The binder, a nanobody, covers a largely acidic surface of a MoaD/ThiS family protein. This surface combines a strand running from target E18 to E22, the nearby I2 and D24, and a helical region that includes T35, T38, S39, Y40, D41, H43 and D44.

Target sequence: MIIKVKAFAKFREVFGKELDLELDDRATVEDLIATLCTSYDAHDLIFDESGTIRKYVNILKRGRHIQSLNGIKTELVDGDEVAIFPPVAGG

Starting nanobody: EVQLVESGGGVVQPGGSLRLSCAASGFTSPPDYMYWYRQAAGIERELIARISDDGDIKYVDSVKGRFTISRDNSENTMYLQMNSLRAEDTGLYYCAANSIDRALRRARAYWGQGTLVTVSS

In silico complex, binder last:
Amino acid sequence: MIIKVKAFAKFREVFGKELDLELDDRATVEDLIATLCTSYDAHDLIFDESGTIRKYVNILKRGRHIQSLNGIKTELVDGDEVAIFPPVAGG
Amino acid sequence: EVQLVESGGGVVQPGGSLRLSCAASGFTSPPDYMYWYRQAAGIERELIARISDDGDIKYVDSVKGRFTISRDNSENTMYLQMNSLRAEDTGLYYCAANSIDRALRRARAYWGQGTLVTVSS
């Protein structure tokens, strides 16, 4: 499946403004994150030292924050759009 | 048909050593990065080391000084020398590699099936 990723702010500097990810069928947001990390050497940008996703990493699937879905286990389908961005300044 | 095949896992005592290999096939050119991940039972995969095609290396703190990653681009093979093994190093060890089509701005990650390392007295 092909997922469109839009990156903002400091994530744009690493991933570019927009990119496609080719994922296996039944892939989740966790698989998308792993693909970004392995493709762009972005592990330290996304994960803290304990292996937890950093609090300033926000991920939307089709405009909805993944915390309102299934978190990193949220399933993806072909053609989904995912946004990655930091919090708005000042919190 | 990209394939990554890990080998070299086994059972060792604490303080022992193992050398893992990851044979890559099907790439039209060497991947920019190759990685070792590990997964203990019941937890998520964790990155432990990565190496670029020009030899730039990074380790996580928990393995620094004990593990050595290397890569032979002519054989498309990556290695992990693991020394001073501890019980917490037990897990399934995966190699991973990427493919990026820069003209299409499209990326994909490839994973092996893993090789099991058990550190037990």

Residues are numbered sequentially along each chain, without an antibody numbering scheme. All structures are computer models, and effects on binding are predicted from them rather than measured. Each design makes one swap in the parent sequence, meaning the best sequence so far, and is ranked against it.

## Design 1: L104R

Arginine replaces binder L104, a CDR3 residue that only grazes target D20. The design ranks about level with the parent sequence, which is kept. R104 finds no lasting partner, so a positive charge here seems too poorly placed to use the acidic surface.

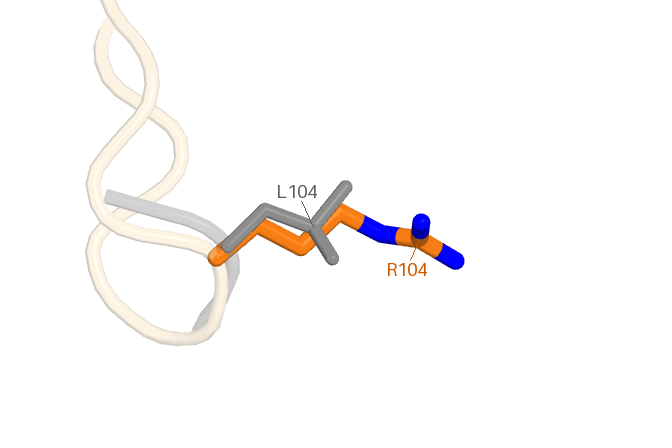
L104R, with the old side chain in gray and the new in orange; target residues, blue in close-ups, are too distant to appear here. The close-ups each come from a single predicted structure, whose polar contacts are dashed; the text goes by what most predictions agree on, which may be fewer bonds.

## Design 2: R50Y

Binder R50 in CDR2, which forms a salt bridge with target D41, becomes tyrosine. This design ranks lower and is dropped. It yields no reliable pose, but a neutral ring cannot replace the charge pair, and that loss is the likely cost.

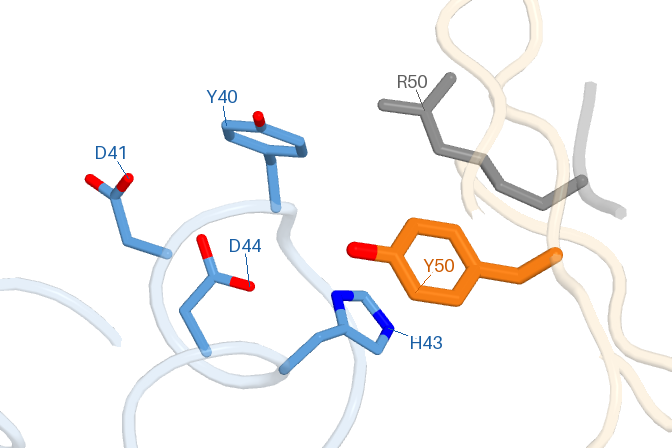
R50Y beside target Y40, D41, H43 and D44.

## Design 3: Y33L

In CDR1, binder Y33 rests against target D41 and is swapped for leucine. The result ranks higher and becomes the parent sequence. L33 keeps the D41 contact, while hydrogen bonds appear from binder Y37 to target T38 and from binder N98 and R108 to target S39. Binder R45 loses its salt bridge with target D31. The smaller nonpolar side chain may let its neighbors settle more closely on the helix.

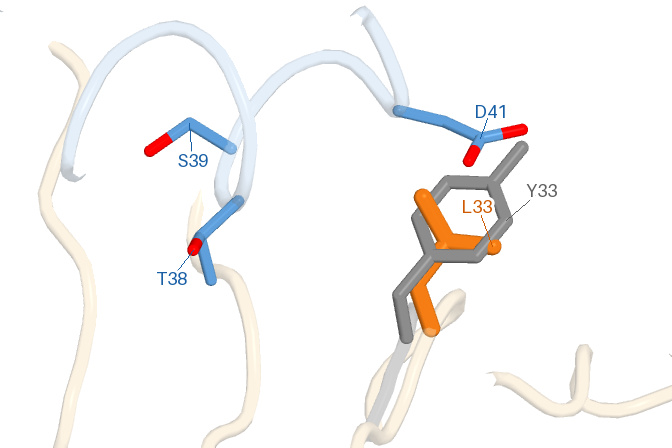
Y33L with target T38, S39 and D41.

## Design 4: R106N

Binder R106 in CDR3 lies against target I2 and D20 and forms a salt bridge with the latter. With asparagine in its place, the design ranks lower, so arginine stays. N106 only brushes D20, apparently lacking both the reach to cover I2 and the charge to pair with the carboxylate.

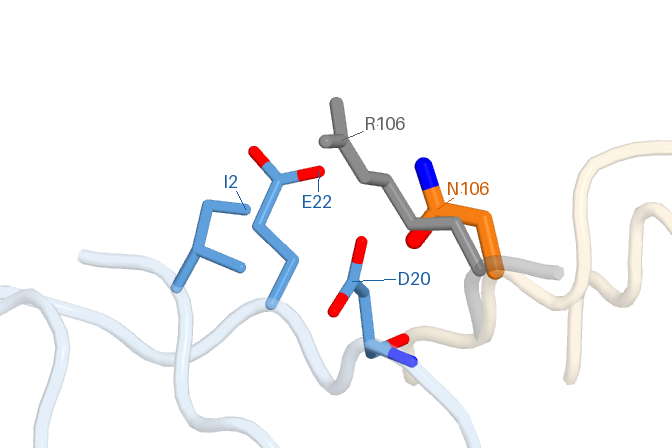
R106N with target I2, D20 and E22.

## Design 5: L104R

Binder L104, still at the fringe of target D20, is swapped for arginine in the sequence carrying L33. The ranking hardly moves, and the swap is not kept. R104 makes no stable contact. A close approach of like charges between binder D61 and target E49 disappears without evident benefit.

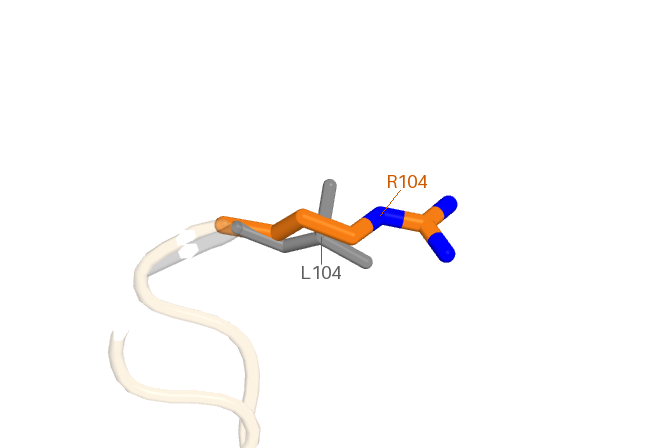
L104R, with no target residue near enough to draw.

## Design 6: L33N

Asparagine takes the place of binder L33, which sits against target D41. The design ranks below the parent sequence and is discarded. N33 makes only glancing contact with D41, and the hydrogen bond between binder R108 and target S39 is lost, although binder N98 now touches target T38. Since asparagine is close to leucine in size, its polarity is the more likely problem.

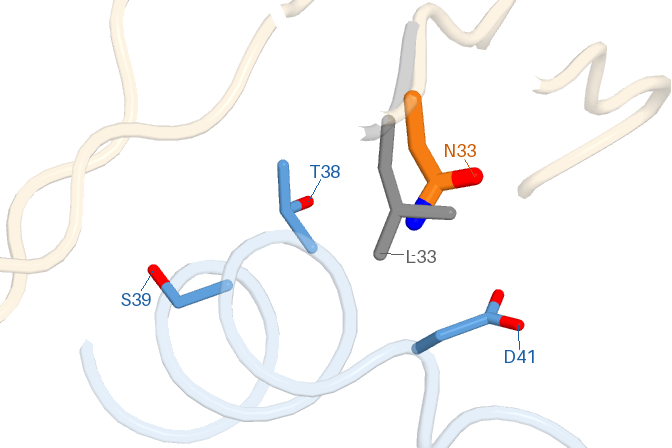
L33N with target T38, S39 and D41.

## Design 7: L33Q

The same binder leucine, in contact with target D41, is changed to glutamine. This design ranks far lower, and L33 remains. The model cannot place the variant with confidence, so its contacts are unknown. Both amides fare worse than leucine, which suggests that the position needs nonpolar packing despite its charged neighbor.

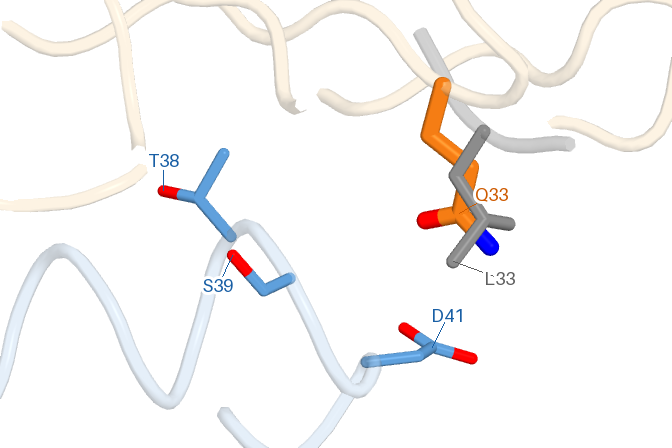
L33Q with target T38, S39 and D41.

## Design 8: R102Y

Binder R102 in CDR3 has no consistent contact with the target and is swapped for tyrosine. The design ranks higher, and Y102 joins L33 in the parent sequence. The tyrosine does not engage the target either, so the contacts do not explain the gain. An effect on the loop's shape is one possibility.

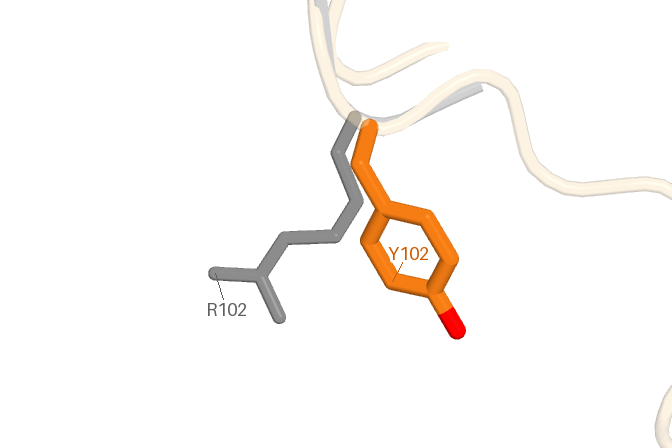
R102Y, with no target residue close enough to show.

## Design 9: D101N

The adjacent binder D101, also without a regular target partner, becomes asparagine. The rank is essentially unchanged, and D101 is retained. N101 stays out of the interface, while binder R108 gains a salt bridge with target D24. Removing this negative charge appears to matter little, even against an acidic target.

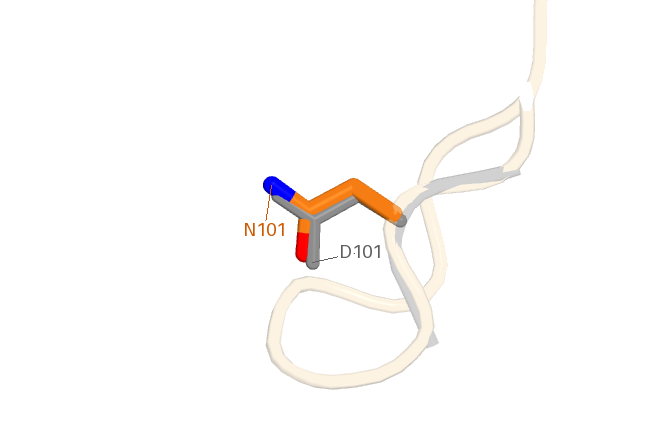
D101N, with no target residue within drawing range.

## Design 10: A107N

Binder A107 in CDR3 forms backbone hydrogen bonds with target D20 and E22 and nestles against target Y40. Swapping it for asparagine ranks far lower, so alanine is kept. No dependable pose emerges. A larger, polar side chain probably crowds the space beside Y40 and disturbs the pairing of the two backbones.

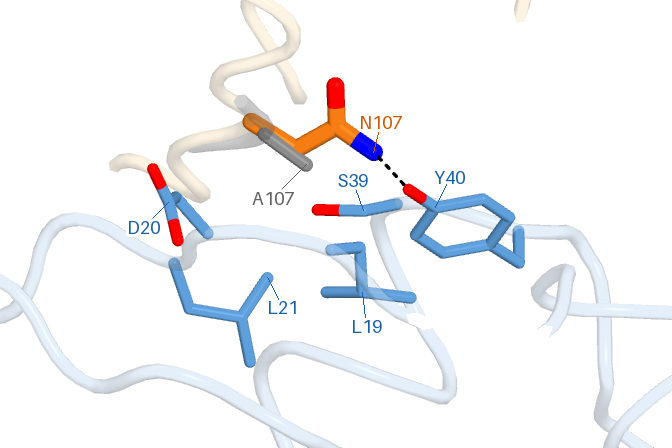
A107N among target L19, D20, L21, S39 and Y40.

## Design 11: S52T

Threonine replaces binder S52, a CDR2 residue with no persistent target contact. The swap ranks higher and is carried forward with L33 and Y102. T52 likewise holds no contact, but binder L33 now also touches target Y40. The added methyl group may help position the neighboring CDR1 loop, which would make the benefit indirect.

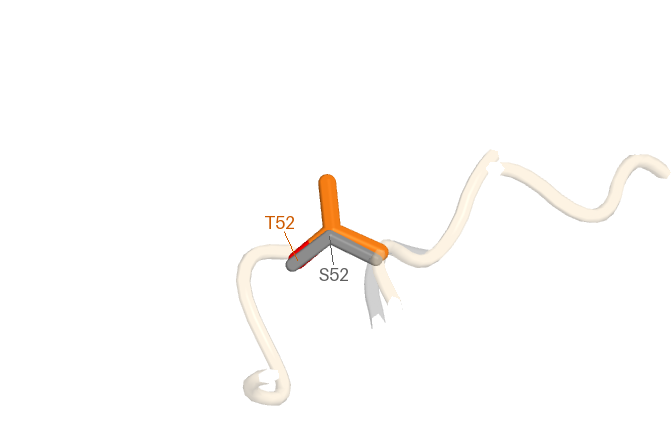
S52T, with no target residue near enough to appear.

## Design 12: R50N

Binder R50, which lies along target D41 and forms a salt bridge with it, is swapped for asparagine. The design ranks far below the parent sequence and is set aside. Its pose is too uncertain to assign contacts. As with tyrosine, loss of the positive charge is the likely cause, and asparagine also gives up much of arginine's reach.

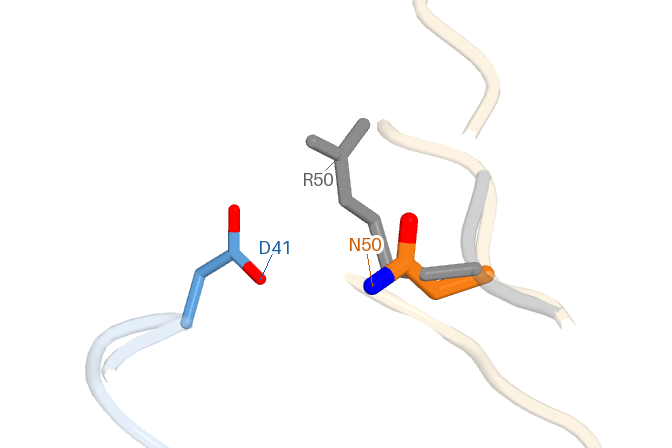
R50N laid onto the earlier design's pose, with target D41.

## Design 13: L104R

With Y102 and T52 now present, arginine again replaces binder L104, which skims target D20. The two sequences rank about equally, and leucine stays. R104 still has no steady partner, suggesting that the intervening swaps have not given this position a role at the interface.

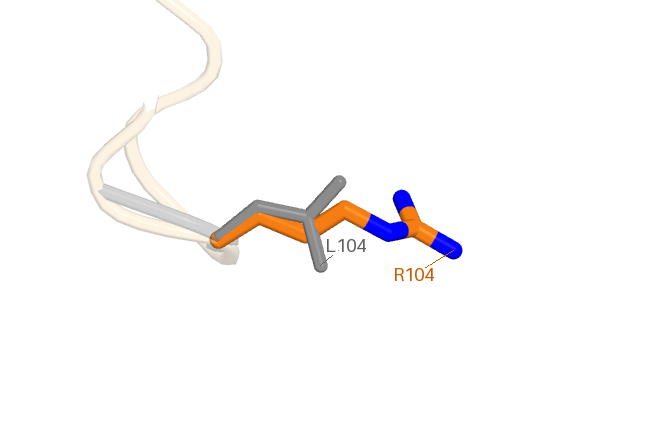
L104R, with the target too far away to draw.

## Design 14: D54G

Binder D54 in CDR2 makes no sustained target contact and is changed to glycine. No real difference in rank follows, so the parent sequence stands. G54 is equally uninvolved, and the interface seems to tolerate both the lost charge and the added flexibility.

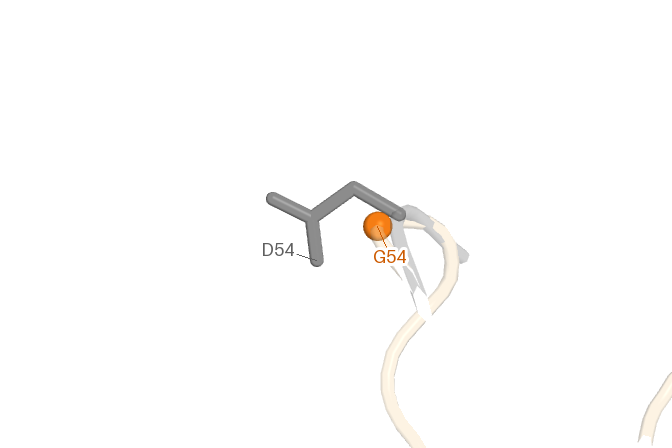
D54G, with no target residue close enough to include.

## Design 15: R105Q

In CDR3, binder R105 is hydrogen-bonded to target D20, backbone to backbone. The glutamine variant ranks about the same and is not adopted. Q105 preserves that bond, although binder L33 loses touch with target Y40. A contact made through the main chain plausibly explains why the side chain can change.

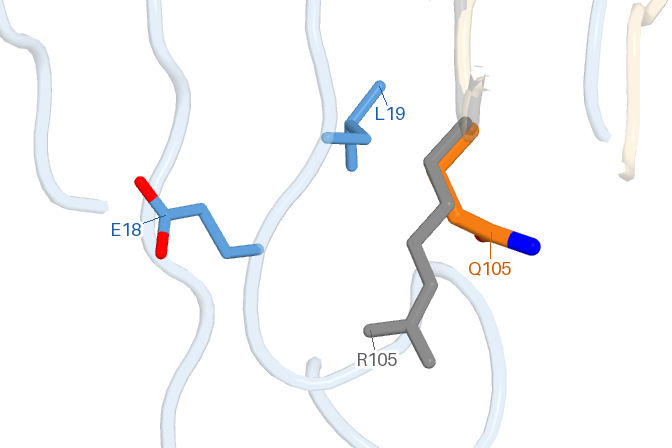
R105Q with target E18 and L19.

## Design 16: N98T

Binder N98 in CDR3, which touches target S39 and hydrogen-bonds to its backbone, becomes threonine. The design ranks far lower, and N98 is retained. T98 touches target T38 and S39 but directs its hydrogen bonds to T38. Binder Y37 loses its hydrogen bond to T38, binder Y35 loses its bond to the target D41 backbone, and binder L33 leaves target Y40. New packing, including binder E44 against target I72, suggests a shifted fit that does not repay these losses.

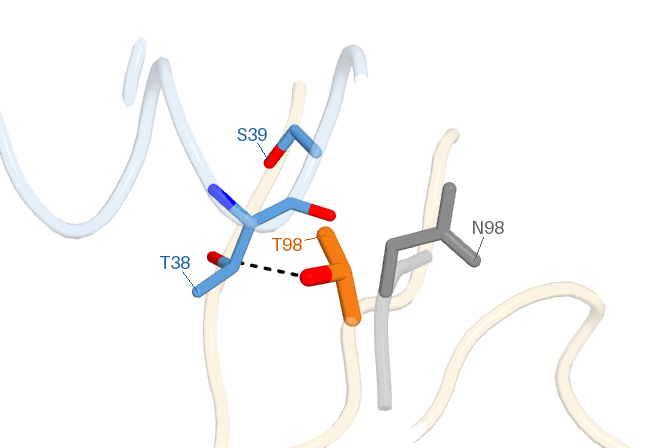
N98T with target T38 and S39.

## Design 17: A107N

Asparagine is tried again at binder A107, now in the sequence carrying T52, where alanine still pairs with the backbone of target D20 and E22 and touches Y40. The design ranks far lower, leaving the parent sequence in place. Its pose again cannot be settled, consistent with too little room for the amide.

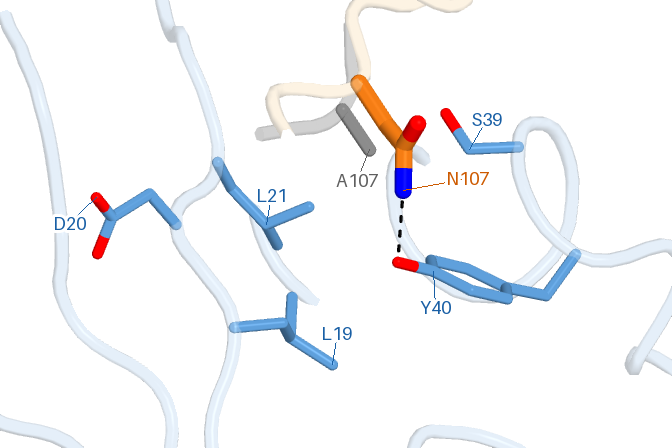
A107N with target L19, D20, L21, S39 and Y40.

## The resulting design and the target's preferences

The best design overall is design 11, which carries Y33L, R102Y and S52T. It ranks far higher than the starting nanobody, and its interface is predicted with moderate confidence.

Final sequence: EVQLVESGGGVVQPGGSLRLSCAASGFTSPPDLMYWYRQAAGIERELIARITDDGDIKYVDSVKGRFTISRDNSENTMYLQMNSLRAEDTGLYYCAANSIDYALRRARAYWGQGTLVTVSS

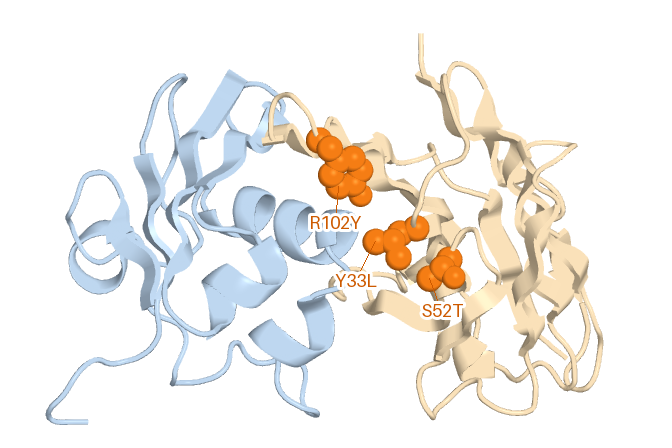
The whole final complex, with the target in pale blue, the binder in pale orange and the side chains that differ from the start as orange spheres.

The predictions favor a binder that engages both the strand and the helical region. Along the strand, binder positions 105 and 107 pair with the backbone of target D20 and E22. Position 107 favors a small side chain such as alanine, whereas 105 accepts either arginine or glutamine. Long, positive side chains flank the alanine: binder R106 pairs with target D20, and binder R108, which is not varied, pairs with target E22 and D24.

On the helical side, the predictions favor arginine at binder position 50 opposite target D41, a nonpolar leucine at 33 against target Y40 and D41, and asparagine at 98 bonded to the backbone of target S39. Binder Y35, Y37 and K58 add modelled hydrogen bonds and salt bridges, though no swap tests them. Binder T52 and Y102 are favored without steady contacts of their own.

The swaps to avoid are those that remove the charge at binder 50 or 106, put an amide at 33 or 107, or place threonine at 98. Making the binder more positive at the peripheral positions 54, 101 and 104 brings no predicted gain in binding, so charge appears useful where it meets a specific partner on the target.